Engineer: The starting design is a nanobody set against a GTP-binding protein, possibly just one domain of it. How does it sit? Residues are numbered sequentially along each chain, not by an antibody scheme.
Target sequence: MQGTTRDAIDTPYAYEDQEYVIIDTAGMRKKGKIYETTEKYSVLRALRAIERSDVVLVVLNAEEGIQEQDKKIAGYAHEAGKAVVIVVNKWDAIEKDEKTMNVFTQQIREHFLFLDYAPIIFVSANTKQRVHQILPIIQRVSENHAMRIQSSILNEVIEDSVARNPAPTDKGRRLRIYYATQVAIKPPTFVVFVNEPELMHFSYERFLENRIRETFDFEGTPIRLITRARA
Starting nanobody: DVQLVESGGGLVQPGGSLRLSCAASGDVERIYATGWYRQAPGKQRELVATIISSGFTKYADSVKGRFTISRDNAKNTVYLQMNSLRPEDTAVYYCNAHLRYRGSVYYVYWGQGTLVTVSS

Structure prediction before any mutation:
């Protein structure tokens, strides 16, 4: 029987007009073996729950480690633009040393390269009380997910970033950024107006994103950069 | 690591007041958030109030206007001032602390609880 716990996939939680959904990927794998029909429906149900939420809690079991399904579900949450918190459940409270947390943290960061923005929170074995234990971080990431920043400050950050690390030339041409503005929240979305969008290479886009994250606290949320030509 | 010790619970008549304390020791510099929770017999543990390192506070609707959370940084102690107490406030009160580690890593620690009884 798949999904024997209500907390596993579709547990809505509302606080101050925000909707949170707990996605317990460990519960989805509890049977061990994957049947094509059963796995397909369980994954589809998880994807629909993610679409309805503002914040996705990706629950990992410290003893089972990180599985391919964990990466798949987390990747979907990222692509859907949801705020993400990684919850490590069943962490042994008796041996709470920093070295052990650092090792598991490194494993998480290596397996979820696209989720460096997501906080990792270690909780005790009592998973039934998981949501109220971590409400402060949920609130923090939810606020960051809906954050709107001033265009003047955003443009100062971008201008400084370009001055420190100019875009590489491509066939004698260089990316020129005219200005940027925020056009959406949930997730924070910025349009960057440029001379030629084809000159915005992936590595340079990531460089700009990292510079923005150094100035503005977007912990727990993806941010999106959309490159547009200026007429 | 931190250790959290709750105190200040007891028996009080309806309409009375109590002040709970949550004293923290250990890696107190890492505490980014502290919260008070309560668990009545036969019920699930529920949020009462939280305070984050910036001083921002949040309260459950059932206690707004009656309870105040505050922090004394010199004593590493978080207080819950409970006024206009009602019988439905009877519960074991727990504090927790969220410690923030480098790299956006967090751990939650709990105290052992202190009993508050509101009755004639």
């Amino acid at each position: 029987m798949q999904g024997t716990t209500r907390d596993a996939i579709d547990t809505p939680y509302a606080y101050e007009d925000q909707e949170y959904v707990i996605i317990d990927t460990a519960g989805m794998r509890k049977k061990g073996k994957i049947y094509e029909t059963t796995e397909k429906y369980s994954v589809l149900r998880a994807l629909r729950a993610i679409e309805r939420s503002d914040v996705v809690l990706v629950v990992l079991n410290a003893e089972e480690g990180i599985q391919e399904q964990d990466k798949k579900i987390a990747g979907y949450a990222h692509e859907a633009g949801k705020a993400v918190v990684i919850v490590v459940n069943k962490w042994d409270a008796i041996e709470k040393d920093e070295k052990t947390m650092n090792v598991f943290t490194q494993q998480i960061r290596e397996h979820f390269l696209f989720l460096d923005y997501a906080p990792i929170i270690f909780v005790s074995a009592n998973t039934k009380q998981r949501v109220h234990q971590i409400l402060p971080i949920i609130q923090r990431v939810s606020e960051n997910h809906a954050m709107r920043i001033q265009s003047s400050i955003l443009n100062e950050v971008i201008e400084d970033s370009v001055a420190r690390n100019p875009a590489p030339t491509d066939k004698g041409r260089r990316l020129r950024i005219y200005y940027a503005t925020q056009v959406a929240i949930k997730p924070p979305t910025f349009v960057v107006f440029v001379n030629e969008p084809e000159l915005m290479h992936f590595s340079y886009e990531r460089f700009l994103e990292n510079r923005i994250r150094e100035t503005f606290d977007f912990e727990g949320t993806p941010i999106r950069l959309i490159t547009r030509a200026r007429a | 690591d931190v250790q959290l010790v709750e105190s200040g619970g007891g028996l009080v008549q309806p309409g009375g007041s109590l002040r709970l304390s949550c004293a923290a020791s250990g890696d107190v510099e890492r505490i980014y958030a502290t919260g008070w929770y309560r668990q009545a017999p036969g019920k699930q543990r529920e949020l009462v109030a939280t305070i984050i390192s910036s001083g921002f506070t949040k309260y459950a609707d059932s206690v707004k206007g009656r309870f105040t959370i505050s922090r004394d940084n010199a004593k590493n102690t978080v207080y819950l001032q409970m006024n206009s107490l009602r019988p439905e406030d009877t519960a074991v009160y727990y504090c927790n602390a969220h410690l923030r580690y480098r790299g956006s890593v967090y751990y939650v620690y709990w105290g052992q609880g202190t009993l508050v009884t509101v009755s004639s």

Analyst: All structures and binding outcomes here are computed, not measured. In the model, the third binding loop (CDR3) does much of the work. Binder Ser104, Tyr106 and Val108 run beside target Ile120 and Phe122, sharing backbone hydrogen bonds with them. Tyr101 reaches target Glu98 and Met101, while Tyr107 lies against Trp91 and Phe122. The first loop (CDR1) covers Pro136 with Tyr32 and Ala33, and Arg30 forms a salt bridge with Glu98. Framework residues Tyr37, Leu47 and Trp110 add contacts around the edge.

Engineer: First swap: Y32D, in CDR1. Tyr32 touches target Pro136, and its side chain hydrogen-bonds to the backbone of Pro136 and Ile137. After this swap, is predicted binding to the target going down?

Analyst: No, it is predicted to go up, so Y32D joins the parent sequence. Asp32 gives up the tyrosine's contacts and forms a salt bridge with target Arg140. Binder Tyr106 also gains a hydrogen bond to Arg140. The likely reason is charge: an acid suits a spot beside an arginine.

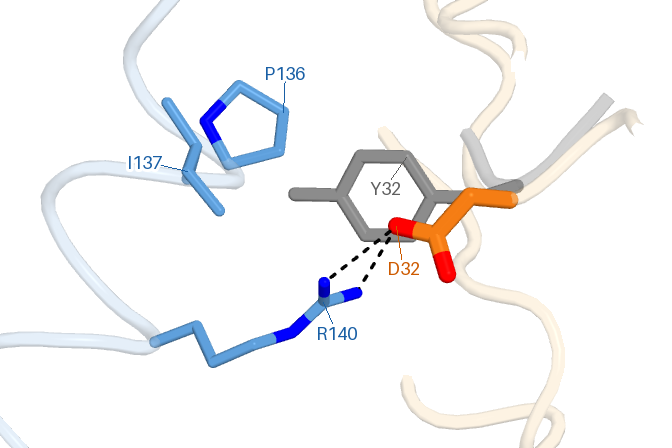
Close-up of Y32D, with the old side chain in gray, the new one in orange and target residues Pro136, Ile137 and Arg140 in blue. Here and below, any dashes link polar atoms that lie close in one sampled model; a bond that most other predictions lack is treated as absent in the text.

Engineer: Next is Y101G, in CDR3, where Tyr101 lies against target Glu98 and Met101. Would that be a gain or a loss for predicted binding?

Analyst: A loss, and a large one by the prediction; the parent sequence keeps Tyr101. Gly101 has no steady contact with the target, the whole modelled pose shifts, and neighbouring Tyr107 loses Trp91. Glycine has no side chain to fill the space, which probably explains much of the drop.

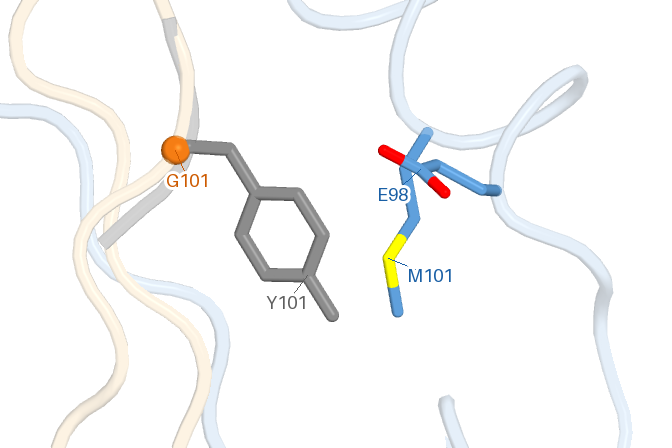
Close-up of Y101G with target residues Glu98 and Met101.

Engineer: Suppose someone swaps in H98L, also in CDR3. His98 hydrogen-bonds through its side chain to the backbone of target Gln133 and touches Ile134 and Pro136. Is that a predicted upgrade?

Analyst: No, more of a wash in the predictions, so His98 stays. Leu98 loses the hydrogen bond and rests on Ile137 instead. Binder Arg45 picks up Gln129, while Val108 loses Ile121. Perhaps the greasy contact roughly offsets the lost polar one.

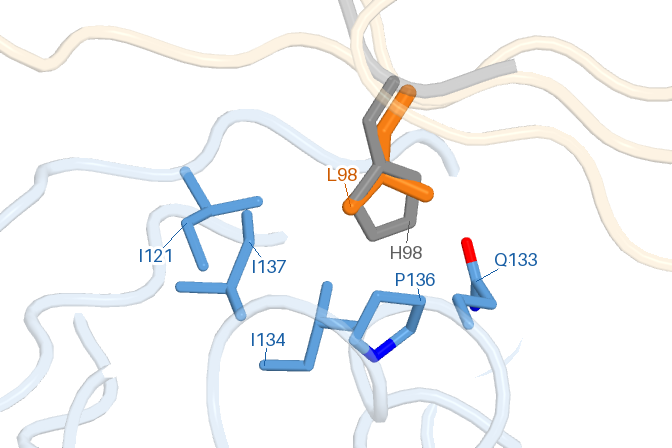
Close-up of H98L with target residues Ile121, Gln133, Ile134, Pro136 and Ile137.

Engineer: Back to position 32 with D32V. In the parent sequence, Asp32 holds its salt bridge with target Arg140. Is the variant expected to keep, gain or lose binding?

Analyst: It is expected to lose binding, and the parent sequence stays as it is. Val32 makes no steady contact with the target. Valine carries no charge, so it cannot replace the pairing with Arg140.

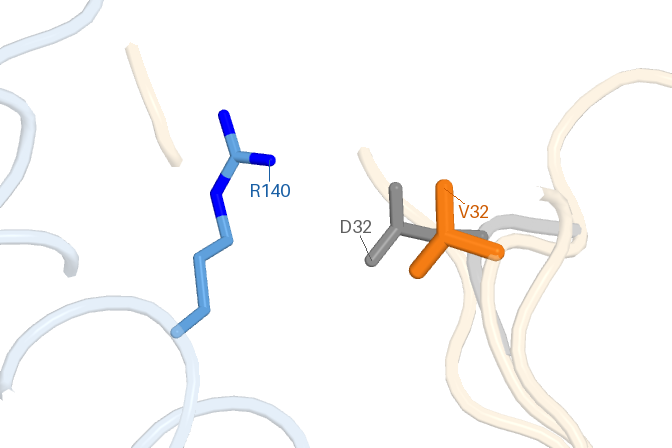
Close-up of D32V with target residue Arg140.

Engineer: Now Y106W, in the middle of CDR3. Tyr106 touches target Pro119, Ile121, Ile137 and Glu219, hydrogen-bonds to Arg140 and Glu219, and shares backbone hydrogen bonds with Ile120 and Phe122. Does predicted binding go down with this swap?

Analyst: Yes, it goes down, and the predicted drop is large. Tyr106 remains. Trp106 keeps the backbone bonds and the hydrogen bond to Glu219, but loses Pro119 and the hydrogen bond to Arg140. It now lies against Arg140, and binder Asp32 loses its salt bridge there. The larger ring seems a poor fit in this crowded spot.

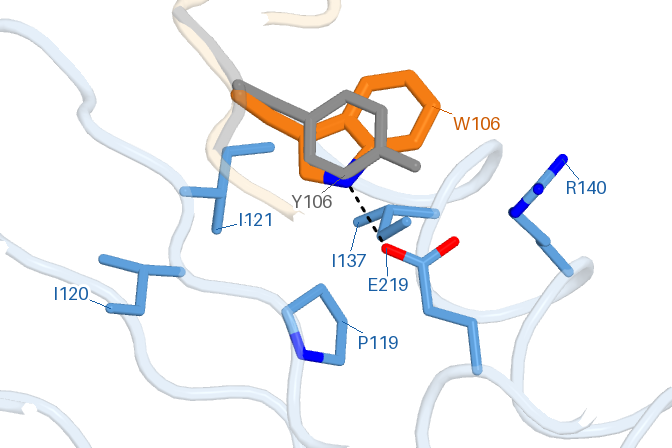
Close-up of Y106W with target residues Pro119, Ile120, Ile121, Ile137, Arg140 and Glu219.

Engineer: Position 101 again, this time Y101W. Tyr101 still touches target Glu98 and Met101. A gain or a loss for predicted binding?

Analyst: A loss, though a smaller one than with glycine, so the parent sequence is unchanged. Trp101 touches the same two residues. The differences lie nearby: binder Arg100 loses its salt bridge with Glu219, and Gly103 loses its backbone hydrogen bond to Arg109. Extra size may be disturbing the rest of the loop.

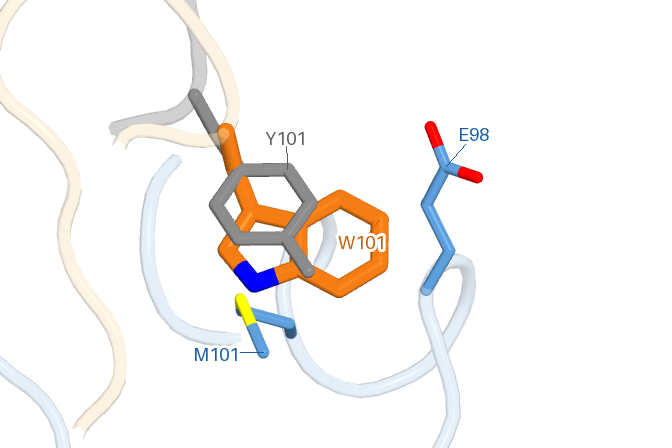
Close-up of Y101W with target residues Glu98 and Met101.

Engineer: Suppose the swap is Y107H. In the parent sequence, Tyr107 touches target Trp91, Met101 and Phe122. Would that be an upgrade?

Analyst: No, the prediction is level, and Tyr107 stays for now. His107 keeps only Phe122. The contacts alone don't explain why losing Trp91 and Met101 costs so little.

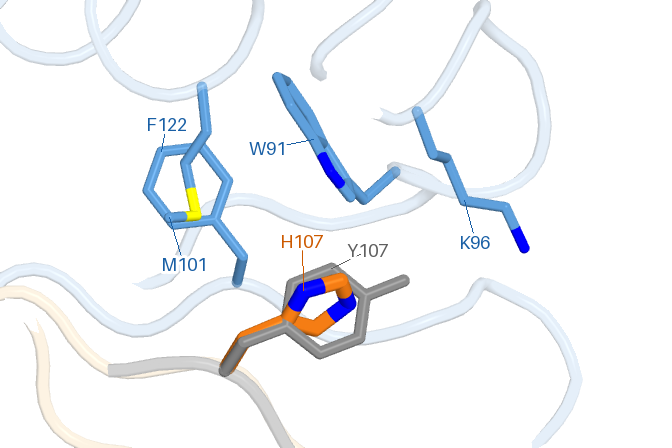
Close-up of Y107H with target residues Trp91, Lys96, Met101 and Phe122.

Engineer: Same position, but Y107N, replacing the same contacts with Trp91, Met101 and Phe122. Is this variant likely to keep, gain or lose binding?

Analyst: It is predicted to gain binding, so Asn107 enters the parent sequence beside Asp32. Asn107 hydrogen-bonds to target Lys90 and still touches Met101, but gives up Trp91 and Phe122. A small polar side chain plausibly suits the lysine, and that bond may outweigh the lost aromatic contacts.

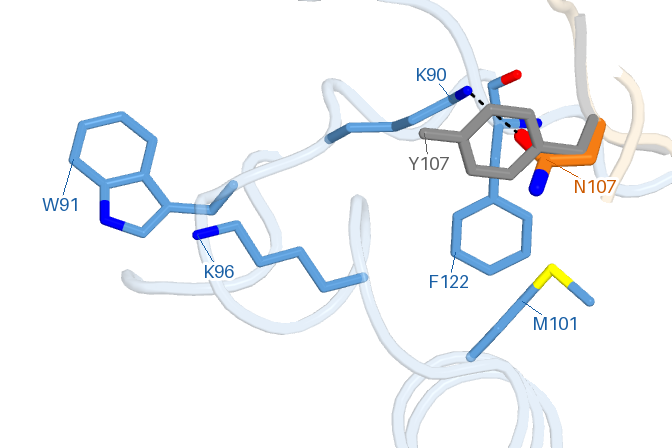
Close-up of Y107N with target residues Lys90, Trp91, Lys96, Met101 and Phe122.

Engineer: Next, S104P in CDR3. Ser104 touches target Pro119, hydrogen-bonds to Glu219 and shares a backbone hydrogen bond with Ile120. After this swap, is predicted binding going down?

Analyst: Yes, it goes down, so Ser104 stays. Pro104 keeps the backbone bond with Ile120, adds one from its backbone to Arg109, and touches Pro119 and Glu219. What disappears is the hydrogen bond to Glu219. Proline's side chain has no polar group to replace the serine hydroxyl, which likely matters here.

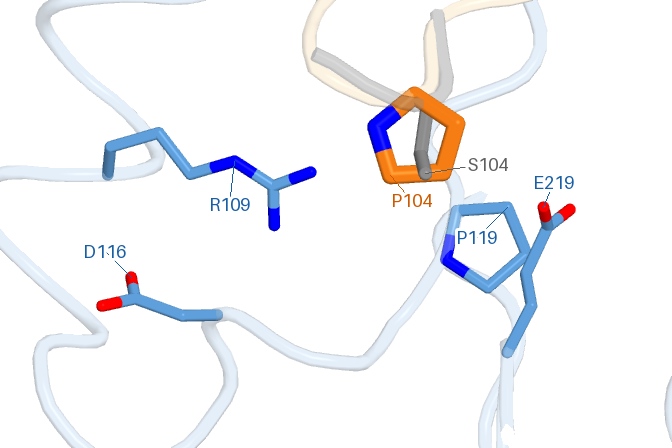
Close-up of S104P with target residues Arg109, Asp116, Pro119 and Glu219.

Engineer: Over to CDR1 for A33Y, where Ala33 rests on target Pro136. Would it be a gain or a loss for predicted binding?

Analyst: A loss, and the parent sequence keeps Ala33. Tyr33 still rests on Pro136, but its neighbours give ground: binder Leu47 loses Leu135, Thr50 loses Pro136 and His98 loses Ile134. The bulky ring is probably crowding them.

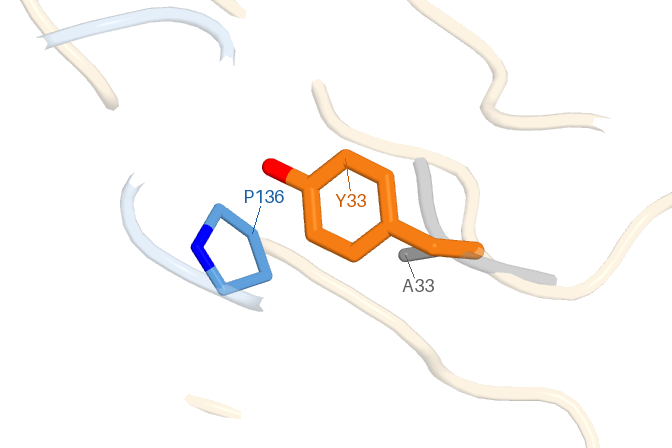
Close-up of A33Y with target residue Pro136.

Engineer: This round makes three swaps together: A33V, H98F and V108I. Ala33 touches target Pro136. His98 hydrogen-bonds to the backbone of Gln133 and touches Ile134 and Pro136. Val108 touches Ile121 and shares a backbone hydrogen bond with Phe122. Suppose all three go in; is that an upgrade?

Analyst: Yes, a predicted upgrade, and all three join the parent sequence. Val33 stays on Pro136, Phe98 covers Ile134, Pro136 and Ile137, and Ile108 touches Ile121 and Gln133. Binder Arg30 regains its salt bridge with Glu98, while Lys58 loses the one with Glu16. More greasy surface facing a greasy patch is a reasonable explanation, but this round cannot say which swap deserves the credit.

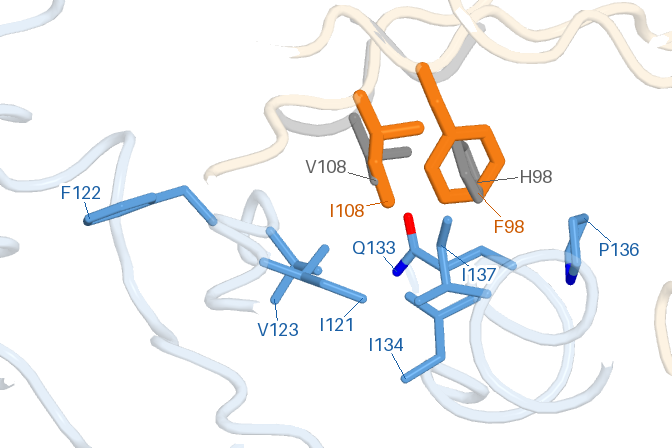
Close-up of H98F and V108I with target residues Ile121, Phe122, Val123, Gln133, Ile134, Pro136 and Ile137.

Engineer: Then F98L looks at one of those positions alone. Phe98 covers target Ile134, Pro136 and Ile137. Is the variant expected to keep, gain or lose binding?

Analyst: It is expected to lose binding, so Phe98 stays. Leu98 touches only Ile137, and binder Leu47 loses Pro136. Leucine is greasy too, but it lacks the broad aromatic ring that seems to cover this patch.

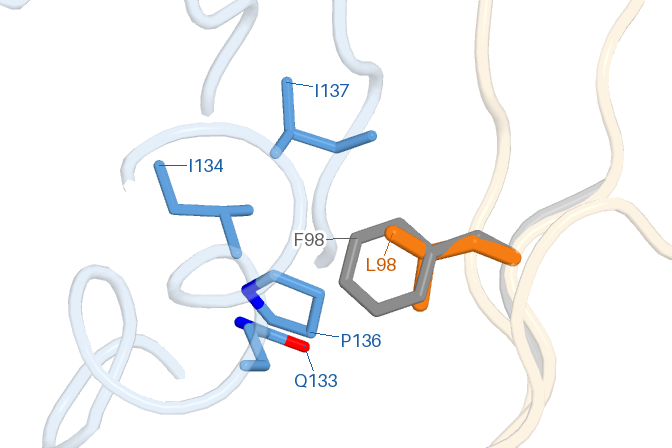
Close-up of F98L with target residues Gln133, Ile134, Pro136 and Ile137.

Engineer: Now the second loop (CDR2), with I52R. Ile52 makes only marginal contact with target Arg140. Does predicted binding go down after this swap?

Analyst: Yes, it goes down by a large margin, and Ile52 remains. Arg52 forms a salt bridge with target Glu143 but also sits near Arg140, while binder Val33 and Leu47 both lose Pro136. Repulsion between the two arginines probably contributes, and the new salt bridge does not make up for the damage.

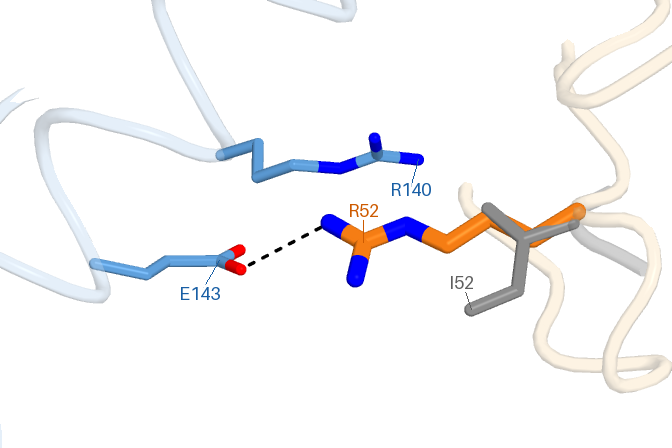
Close-up of I52R with target residues Arg140 and Glu143.

Engineer: And G103D, in CDR3, where Gly103 makes a hydrogen bond from its backbone to target Arg109. A gain or a loss?

Analyst: Neither one; the prediction is level, and the parent sequence keeps Gly103. Asp103 makes the same backbone hydrogen bond. The new acid shows no salt bridge with Arg109, which fits the lack of change.

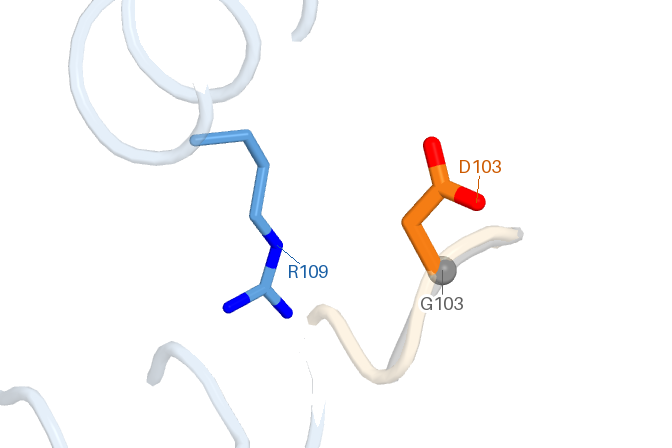
Close-up of G103D with target residue Arg109.

Engineer: Where does that leave the best design?

Analyst: The best is the parent sequence from the triple swap, carrying Y32D, A33V, H98F, Y107N and V108I. It is predicted to bind far better than the starting design, and its modelled interface is confident.
Best design: DVQLVESGGGLVQPGGSLRLSCAASGDVERIDVTGWYRQAPGKQRELVATIISSGFTKYADSVKGRFTISRDNAKNTVYLQMNSLRPEDTAVYYCNAFLRYRGSVYNIYWGQGTLVTVSS

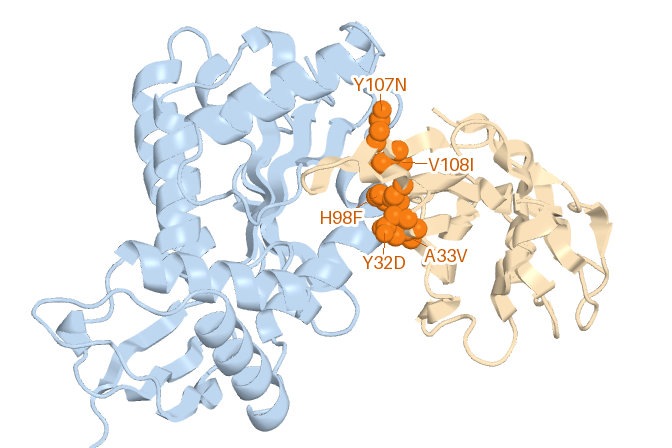
The whole final complex, with the target in pale blue, the binder in pale orange and the side chains that differ from the start as orange spheres.

Engineer: So what does this target want from a binder?

Analyst: The predictions favor an acid at binder position 32, facing target Arg140; both tyrosine and valine do worse there. They disfavor adding positive charge nearby at position 52. Position 98 favors a broad aromatic, phenylalanine, over Ile134, Pro136 and Ile137, with leucine weaker in the same setting. Tyrosine is the best choice tried at 101 and 106: glycine leaves 101 empty, and tryptophan hurts at both.

Position 107 favors small, polar asparagine near Lys90, while histidine merely matches tyrosine. Serine at 104 is worth keeping for its hydrogen bond to Glu219. Position 103 tolerates aspartate without benefiting. At 33, tyrosine looks too large; valine there and isoleucine at 108 belong to a favorable combination, but their separate effects remain unknown.